# A helical minibinder against a Pseudomonas A/B barrel protein

Let's begin with a phenylalanine. It sits on a strand of our target, a stress-response A/B barrel domain-containing protein from Pseudomonas, between an arginine and a histidine. Nearby runs a helix rich in glutamine. A 92-residue minibinder lies across both features, using its second and third helices.

Here is the target: MSVHSVIIVWLKEPTNEEHIARLTRACESLRDIPGVREVRFGPRAELDRVSPADDTFDFGTIVTFDSLQAARDYGPHPIHQQAAQVNLQLVERFHSFYFET

And here is the starting binder: SSAEEKLYEKLEKAEDKFEKDVERAMKKGEDSDELADLYTEFYKEVQKIMEDYVEESDDDEENKELWSSVWLFFEDVLQEVMAEVHEYKKNN

Here is the predicted structure of the unmutated complex.
């Protein structure tokens, strides 16, 4: 069984390449947290047709954990806390979800 | 415990101050960078409150569970407040 954290992000400056680089490095650092199996992230996918999908956000992140306990340990981990503080300087809004497979 | 009750009191005061500071900033029309500083200050304040509590406590396993629960709660507070500010700015 796997647990997944999904963060949908609205950026203060979505076209600022330095902000994207900082966000990218913060996301990559999450791979060093114990119990994290996979980290995927990137910009909103551009779809050219009418869709019920939300198209107002800028960036998404998904972190996959080996267990529910690994997901619980993730939030307070110092690496996550550092990444979160970087994100708070770059992000105007976020929406967080957890689900399992 | 008395230490745990004091912890929750500190966290509640931090949350209350944060919400008031954000409301004041919105009324003044402060920009996204100034608001981001408030979000970061709140995050760091919660971090310090929790670190101080853990240093004083000698129950490592109970502290890990408490830290996880408190942290998720305060990240939810950030999500909620930041969403409200975002919507306010769109409408004003």
């Amino acid at each position: 069984m796997s647990v997944h954290s999904v963060i949908i992000v609205w950026l203060k400056e979505p076209t600022n390449e330095e902000h994207i680089a900082r966000l990218t490095r913060a996301c990559e650092s999450l791979r060093d947290i114990p119990g994290v199996r996979e980290v995927r992230f990137g910009p909103r996918a551009e779809l050219d047709r009418v869709s019920p999908a939300d198209d107002t956000f800028d960036f998404g992140t998904i972190v996959t954990f080996d267990s529910l306990q690994a997901a619980r340990d993730y939030g307070p981990h110092p690496i996550h806390q550092q990444a979160a503080q970087v994100n708070l300087q770059l992000v105007e809004r976020f929406h967080s979800f957890y689900f399992e497979t | 415990s008395s230490a745990e009750e004091k912890l929750y009191e500190k966290l509640e005061k931090a949350e209350d101050k944060f919400e008031k500071d954000v409301e004041r900033a919105m009324k003044k029309g402060e920009d996204s960078d100034e608001l981001a500083d408030l979000y970061t200050e709140f995050y760091k304040e919660v971090q310090k409150i929790m670190e101080d509590y853990v240093e004083e406590s000698d129950d490592d396993e109970e502290n890990k569970e408490l830290w996880s629960s408190v942290w998720l709660f305060f990240e939810d507070v950030l999500q909620e407040v930041m969403a409200e500010v975002h919507e306010y700015k769109k409408n004003n």

Every structure you'll meet is computed, and every verdict on binding comes from assessing those models, with nothing measured. Each mutant is built on the best design so far, the incumbent, and compared with it.

## The target's helix and neighbouring strand

We start with Y43V. In the binder's second helix, Y43 lies against target Q81, A84, Q85 and L88. In this mutant, predicted recognition of the target is poorer than in the incumbent. Valine only grazes Q85 and L88, and binder Q47 loses its hydrogen bond to Q85. The short side chain probably cannot cover the surface that the ring did.

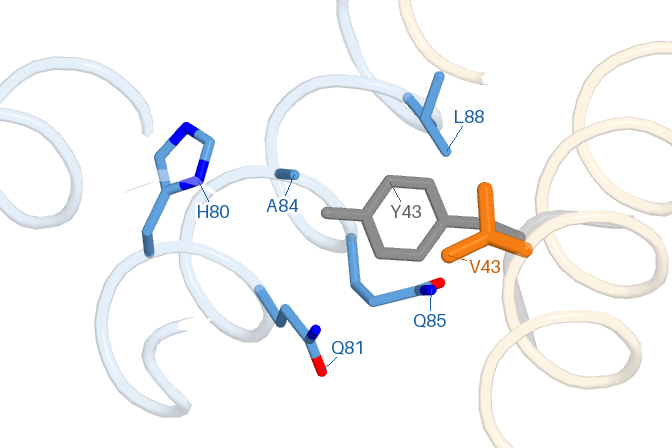
Y43V beside target H80, Q81, A84, Q85 and L88, with the old side chain gray, the new one orange and the target's residues blue. Each close-up shows one of several predicted models, with close polar atoms joined by dashes; the text counts only contacts that most of the models share.

Now to the third helix and A83V, where the alanine rests on target R93. Predicted affinity stands far below the incumbent's. The model finds no convincing placement for the binder, so we have no contacts to read. Valine branches at its beta carbon, which may be awkward in a helix this close to the target.

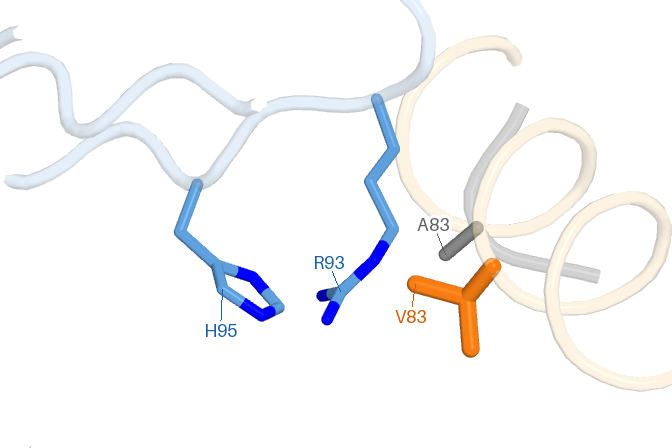
A83V with target R93 and H95.

Next door we try M82I. The methionine reaches target L88, V91, R93 and F94. The computed effect on binding is strongly unfavorable. Again the docking is uncertain. Isoleucine is hydrophobic too, but shorter and branched, and I suspect it cannot follow methionine's path between helix and strand.

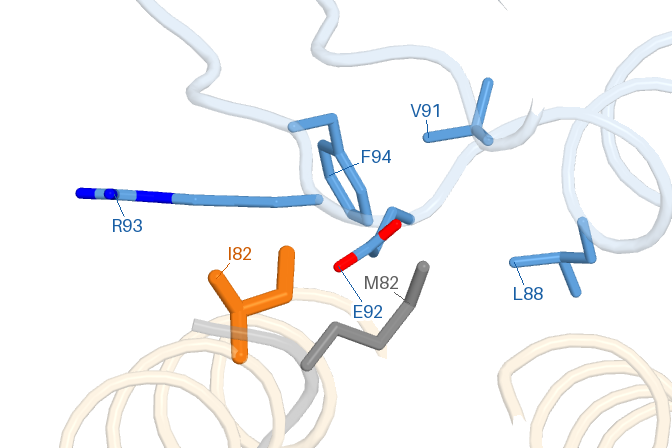
M82I, laid onto the earlier design's pose, with target L88, V91, E92, R93 and F94.

Y39F removes the hydroxyl from a tyrosine that leans on target L88. This mutant is expected to engage the target less strongly than the incumbent does. The ring still meets L88, and binder Y43 gains a hydrogen bond to Q81 while leaving A84. However, the binder's D33 loses its salt bridge to K12, and its T40 the hydrogen bond to Q89. The cost may be indirect, through how the second helix sits.

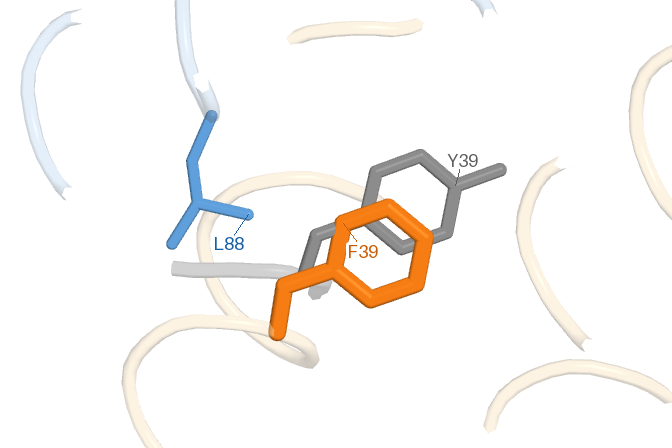
Y39F with target L88.

## The interface edges and the aromatic contacts

Consider K64R, at a third-helix lysine with no lasting contact to the target. Here, modelled recognition improves over the incumbent. Arginine lies against target Q69 and forms a salt bridge with D73, plausibly because its broad, longer-reaching charged group suits that carboxylate. Elsewhere, binder Y43 gains a hydrogen bond to Q81, while the D33 salt bridge and a little second-helix packing go. We carry K64R forward.

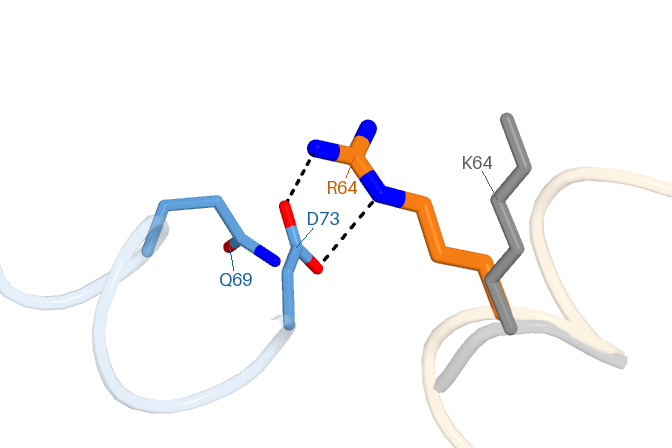
K64R with target Q69 and D73.

A83Q returns us to the alanine on target R93. Predicted affinity is about level with the incumbent's, so alanine stays. Glutamine merely brushes R93 and H95. Among other shifts, binder H86 gains a hydrogen bond to R93 and D33 regains its salt bridge, while binder E87 loses its own to R93. Since glutamine is tolerated, valine's trouble was probably shape more than size.

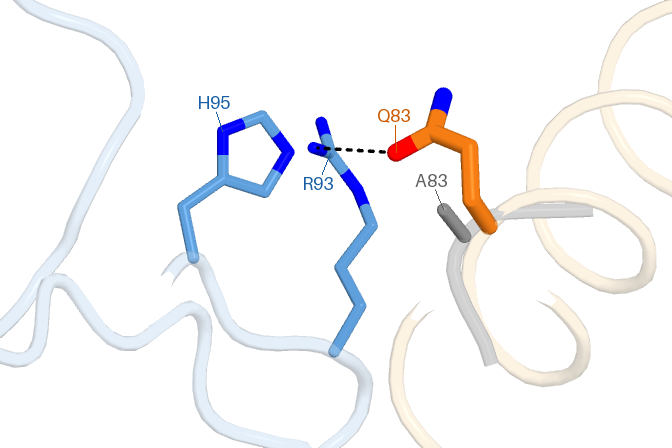
A83Q with target R93 and H95.

Now a pair, Y39H and Y43L. Binder Y39 touches target L88, while Y43 both packs against and hydrogen-bonds to Q81 and Q85. The predicted effect is very unfavorable for binding. No reliable complex emerges. Shrinking neighbouring tyrosines may strip too much surface from this helix, though we cannot divide the blame.

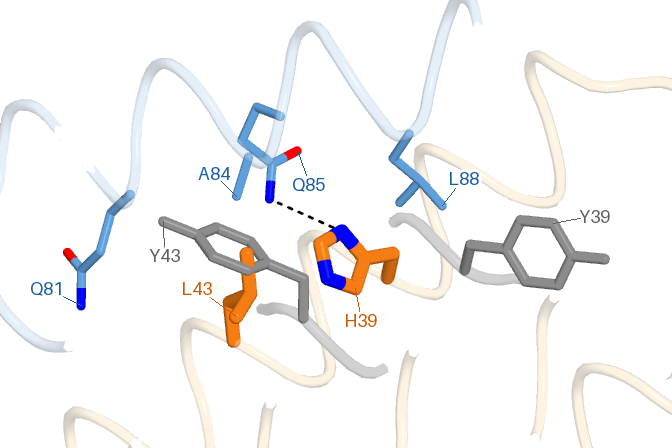
Y43L and Y39H with target Q81, A84, Q85 and L88.

Then comes Y43F alone, at that same tyrosine with its packing and hydrogen bonds to target Q81 and Q85. The mutant is predicted to engage the target more strongly than the incumbent does. Phenylalanine gives up the hydrogen bonds but covers Q81, Q85 and L88, while binder M82 slips off V91. Glutamine has a nonpolar stem, so a ring can pack well even on this polar helix, and the hydroxyl seems dispensable. F43 joins R64 in the incumbent.

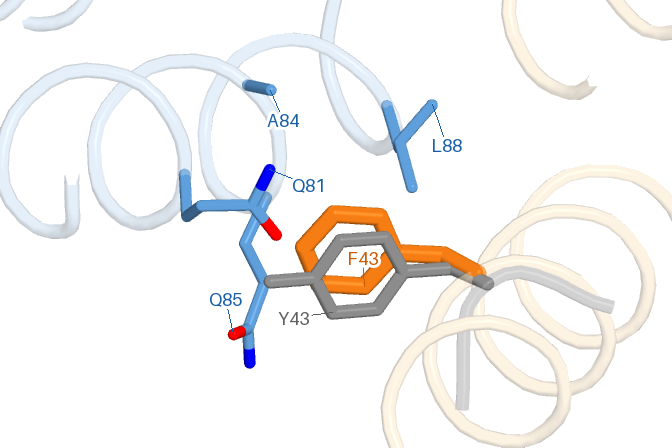
Y43F with target Q81, A84, Q85 and L88.

## Along the binder's third helix

Take S68A with A83P. The serine packs on target R72 and hydrogen-bonds to its backbone, and the alanine touches R93. Predicted recognition is much poorer than in the incumbent. Both new residues keep the packing, but the serine's bond is gone, as are those from binder W71 to target G75 and binder H86 to E92. New contacts with target S96 and E92 apparently don't compensate. Proline tends to distort a helix, but either substitution could be responsible.

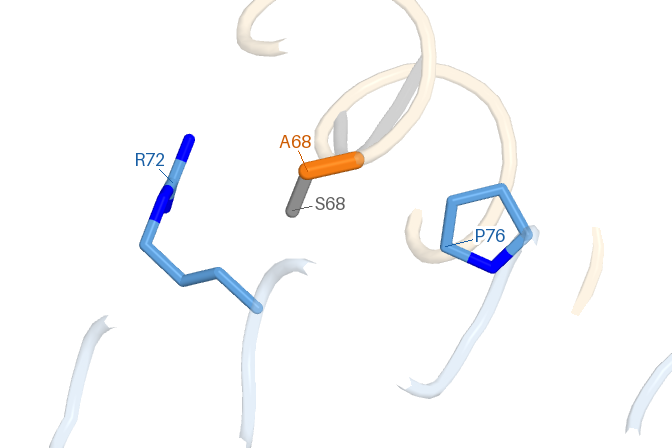
S68A with target R72 and P76.

M82L replaces a methionine that now lies along target E92, R93 and F94. Computed affinity falls far below the incumbent's. Leucine keeps R93 and F94 and loses E92, a small change for so large a drop. Together with isoleucine, it suggests that this spot needs a long, flexible, unbranched chain.

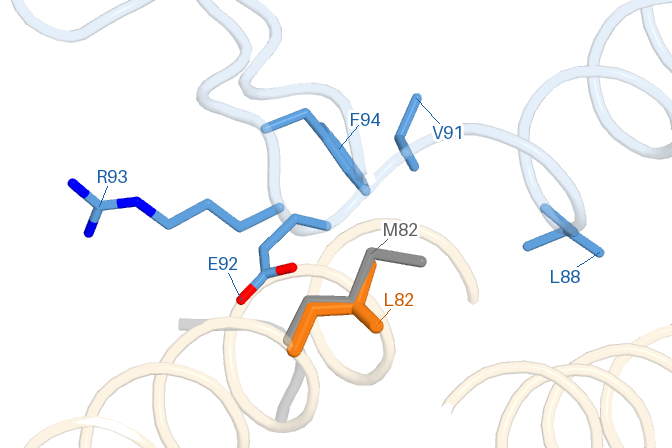
M82L with target L88, V91, E92, R93 and F94.

Next we combine W67K and L72F. The tryptophan rests on target P76, and the leucine has no regular partner. The modelled effect is favorable for binding. Lysine still touches P76, the new phenylalanine reaches target Y98, and binder E75 settles against F94, although binder W71 loses its hydrogen bond to the backbone of G75. The added aromatic contact is an attractive explanation, but neither substitution is tested alone. Both enter the incumbent.

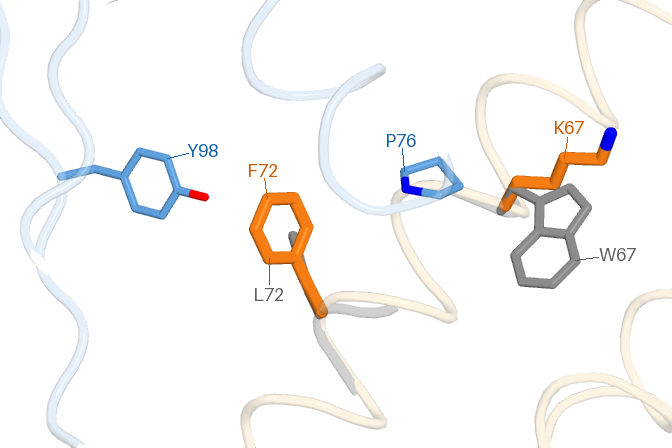
W67K and L72F with target P76 and Y98.

What about A36S with W71S? The alanine touches target Q89, and the tryptophan spreads over G75, H80, Q81 and A84. This mutant is expected to engage the target far less strongly than the incumbent does. The binder shifts position, with S36 hydrogen-bonding to target Q85 and S71 to the backbone of R72. The second helix finds other new polar contacts, but loses several old ones, including F43 on Q85. My inference is that these hydrogen bonds cannot replace the broad tryptophan surface, though A36S may contribute.

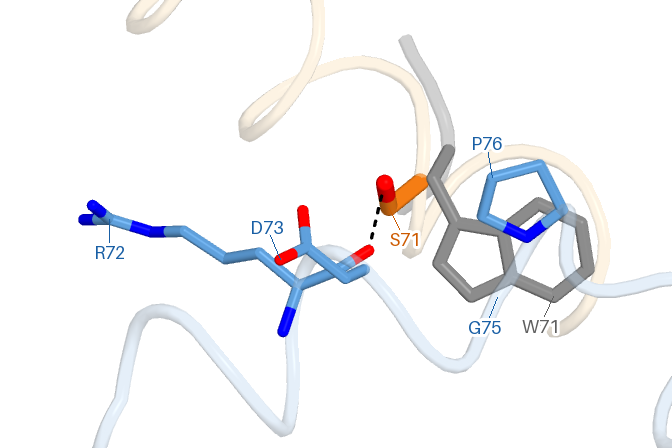
W71S with target R72, D73, G75 and P76, the old binder laid onto the new pose.

## Around the rim of the site

Here we pair S32L, at a serine touching target K12, with K67I, at the lysine on P76. Modelled recognition is far poorer than in the incumbent. Leucine keeps K12 and adds target E92, and isoleucine stays on P76. Binder M82 regains V91, while W71 loses A84. These contacts don't explain a drop of this size.

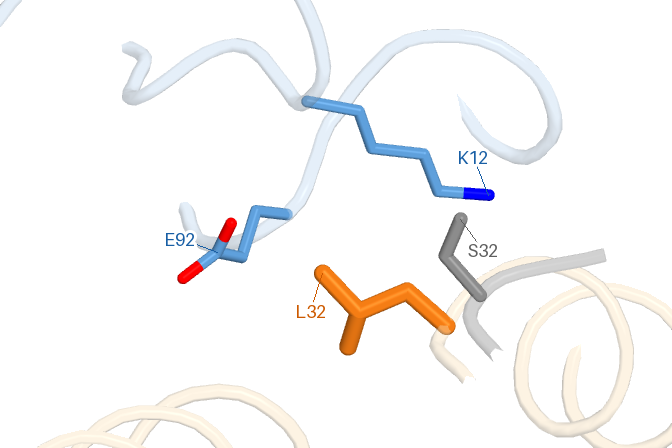
S32L with target K12 and E92.

Now S69D with Q79E. Binder S69 has no consistent contact, whereas Q79 packs on target F94 and H95 and hydrogen-bonds to the backbone of S96. Predicted affinity stands roughly level with the incumbent's, and we keep neither substitution. The aspartate makes a salt bridge with target R72. The glutamate stays on F94 and hydrogen-bonds to H95 in place of S96. Each may be neutral, or a gain may cancel a loss.

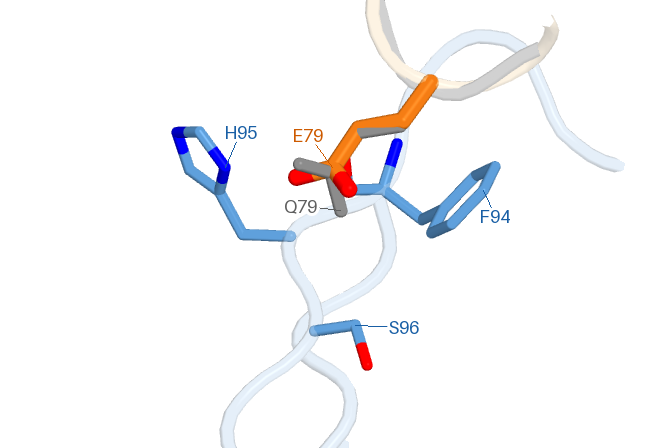
Q79E with target F94, H95 and S96.

R64Y with K67W changes the arginine that meets target Q69 and D73, and restores tryptophan at the residue on P76. The predicted effect on binding is unfavorable. Tyrosine packs on D73 and hydrogen-bonds to its backbone, but offers no salt bridge, and tryptophan touches P76 again. Binder A36 and E75 lose contact with Q89 and F94, respectively. Losing the charge pair would fit what K64R showed, although the tryptophan may share the cost.

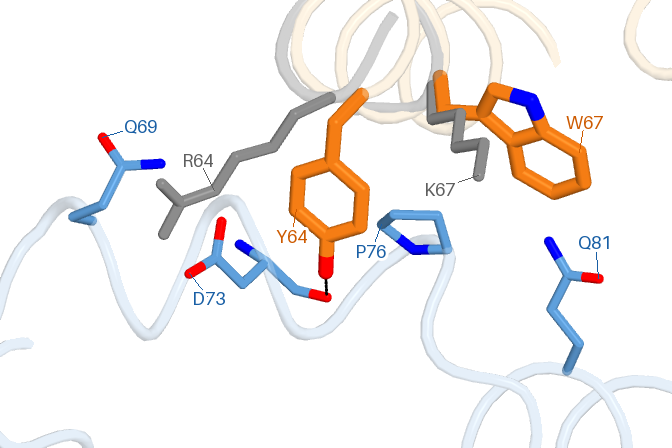
R64Y and K67W with target Q69, D73, P76 and Q81.

## Across the glutamine-rich helix and the strand

T40L replaces a threonine that hydrogen-bonds to target Q89. The mutant is modelled to engage the target about as strongly as the incumbent does, so threonine remains. Leucine packs against Q85 instead, and binder A36 leaves Q89. Nonpolar contact seems a fair trade for that hydrogen bond.

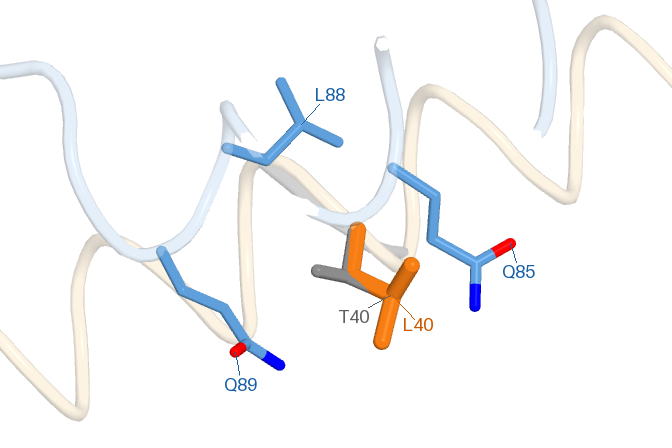
T40L with target Q85, L88 and Q89.

With F43V, we revisit the ring covering target Q81, Q85 and L88. Predicted recognition is poorer than in the incumbent. As before, valine hardly reaches Q85 and L88. Binder M82 trades E92 for L88 and V91, and W71 leaves A84. Valine falls short against both tyrosine and phenylalanine, which points to a need for a broad side chain.

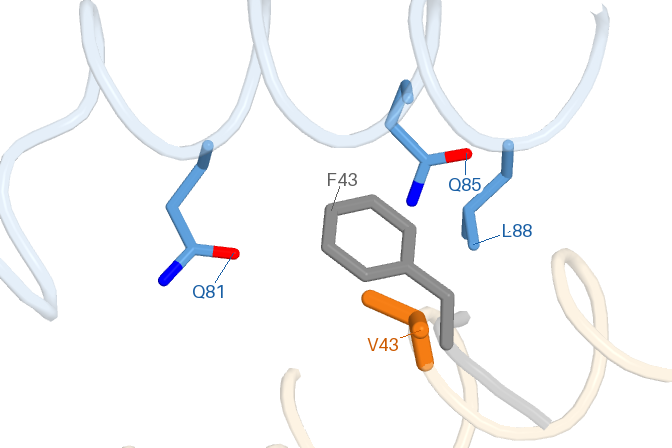
F43V with target Q81, Q85 and L88.

Q79M replaces the glutamine that lies on target F94 and H95 and bonds to the backbone of S96. Expected affinity stands far below the incumbent's. The model gives no trustworthy binding arrangement. Methionine has similar length but lacks the polar tip, and since glutamate was tolerated alongside S69D, hydrogen bonding to this strand probably matters.

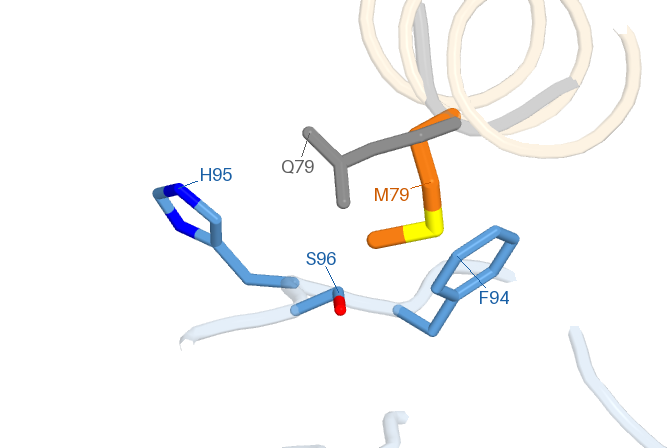
Q79M, laid onto the earlier design's pose, with target F94, H95 and S96.

## What this target wants

The best design carries Y43F, K64R, W67K and L72F. Its modelled interface is confident, and it is predicted to bind far better than the starting design.

Here is its sequence: SSAEEKLYEKLEKAEDKFEKDVERAMKKGEDSDELADLYTEFFKEVQKIMEDYVEESDDDEENRELKSSVWFFFEDVLQEVMAEVHEYKKNN

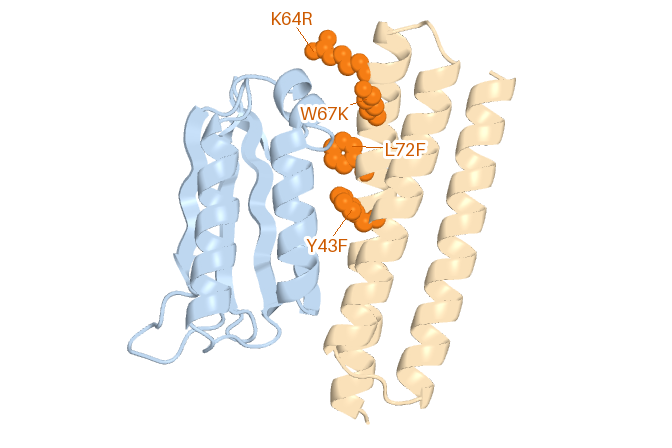
The whole final complex, with the target pale blue, the binder pale orange and side chains that differ from the start as orange spheres.

So what do the predictions favor? Over the target's helix, they favor aromatic rings on the binder: phenylalanine at 43 against Q81, Q85 and L88, tyrosine at 39 on L88, and probably tryptophan at 71 across G75, H80, Q81 and A84. Along the strand from E92 to S96, they favor methionine at binder position 82, a hydrogen-bonding side chain at 79, and alanine or glutamine at 83.

At the edge, they favor arginine at binder position 64, opposite target D73. Lysine at 67 and phenylalanine at 72, which reaches target Y98, are supported as a pair. Position 40 accepts either threonine or leucine.

They argue against shrinking the rings, branching the side chain at 82, putting valine or probably proline at 83, and removing the polar tip at 79. Extra hydrogen bonds alone promise little here, and side chains of similar chemistry can fare very differently when their shapes differ.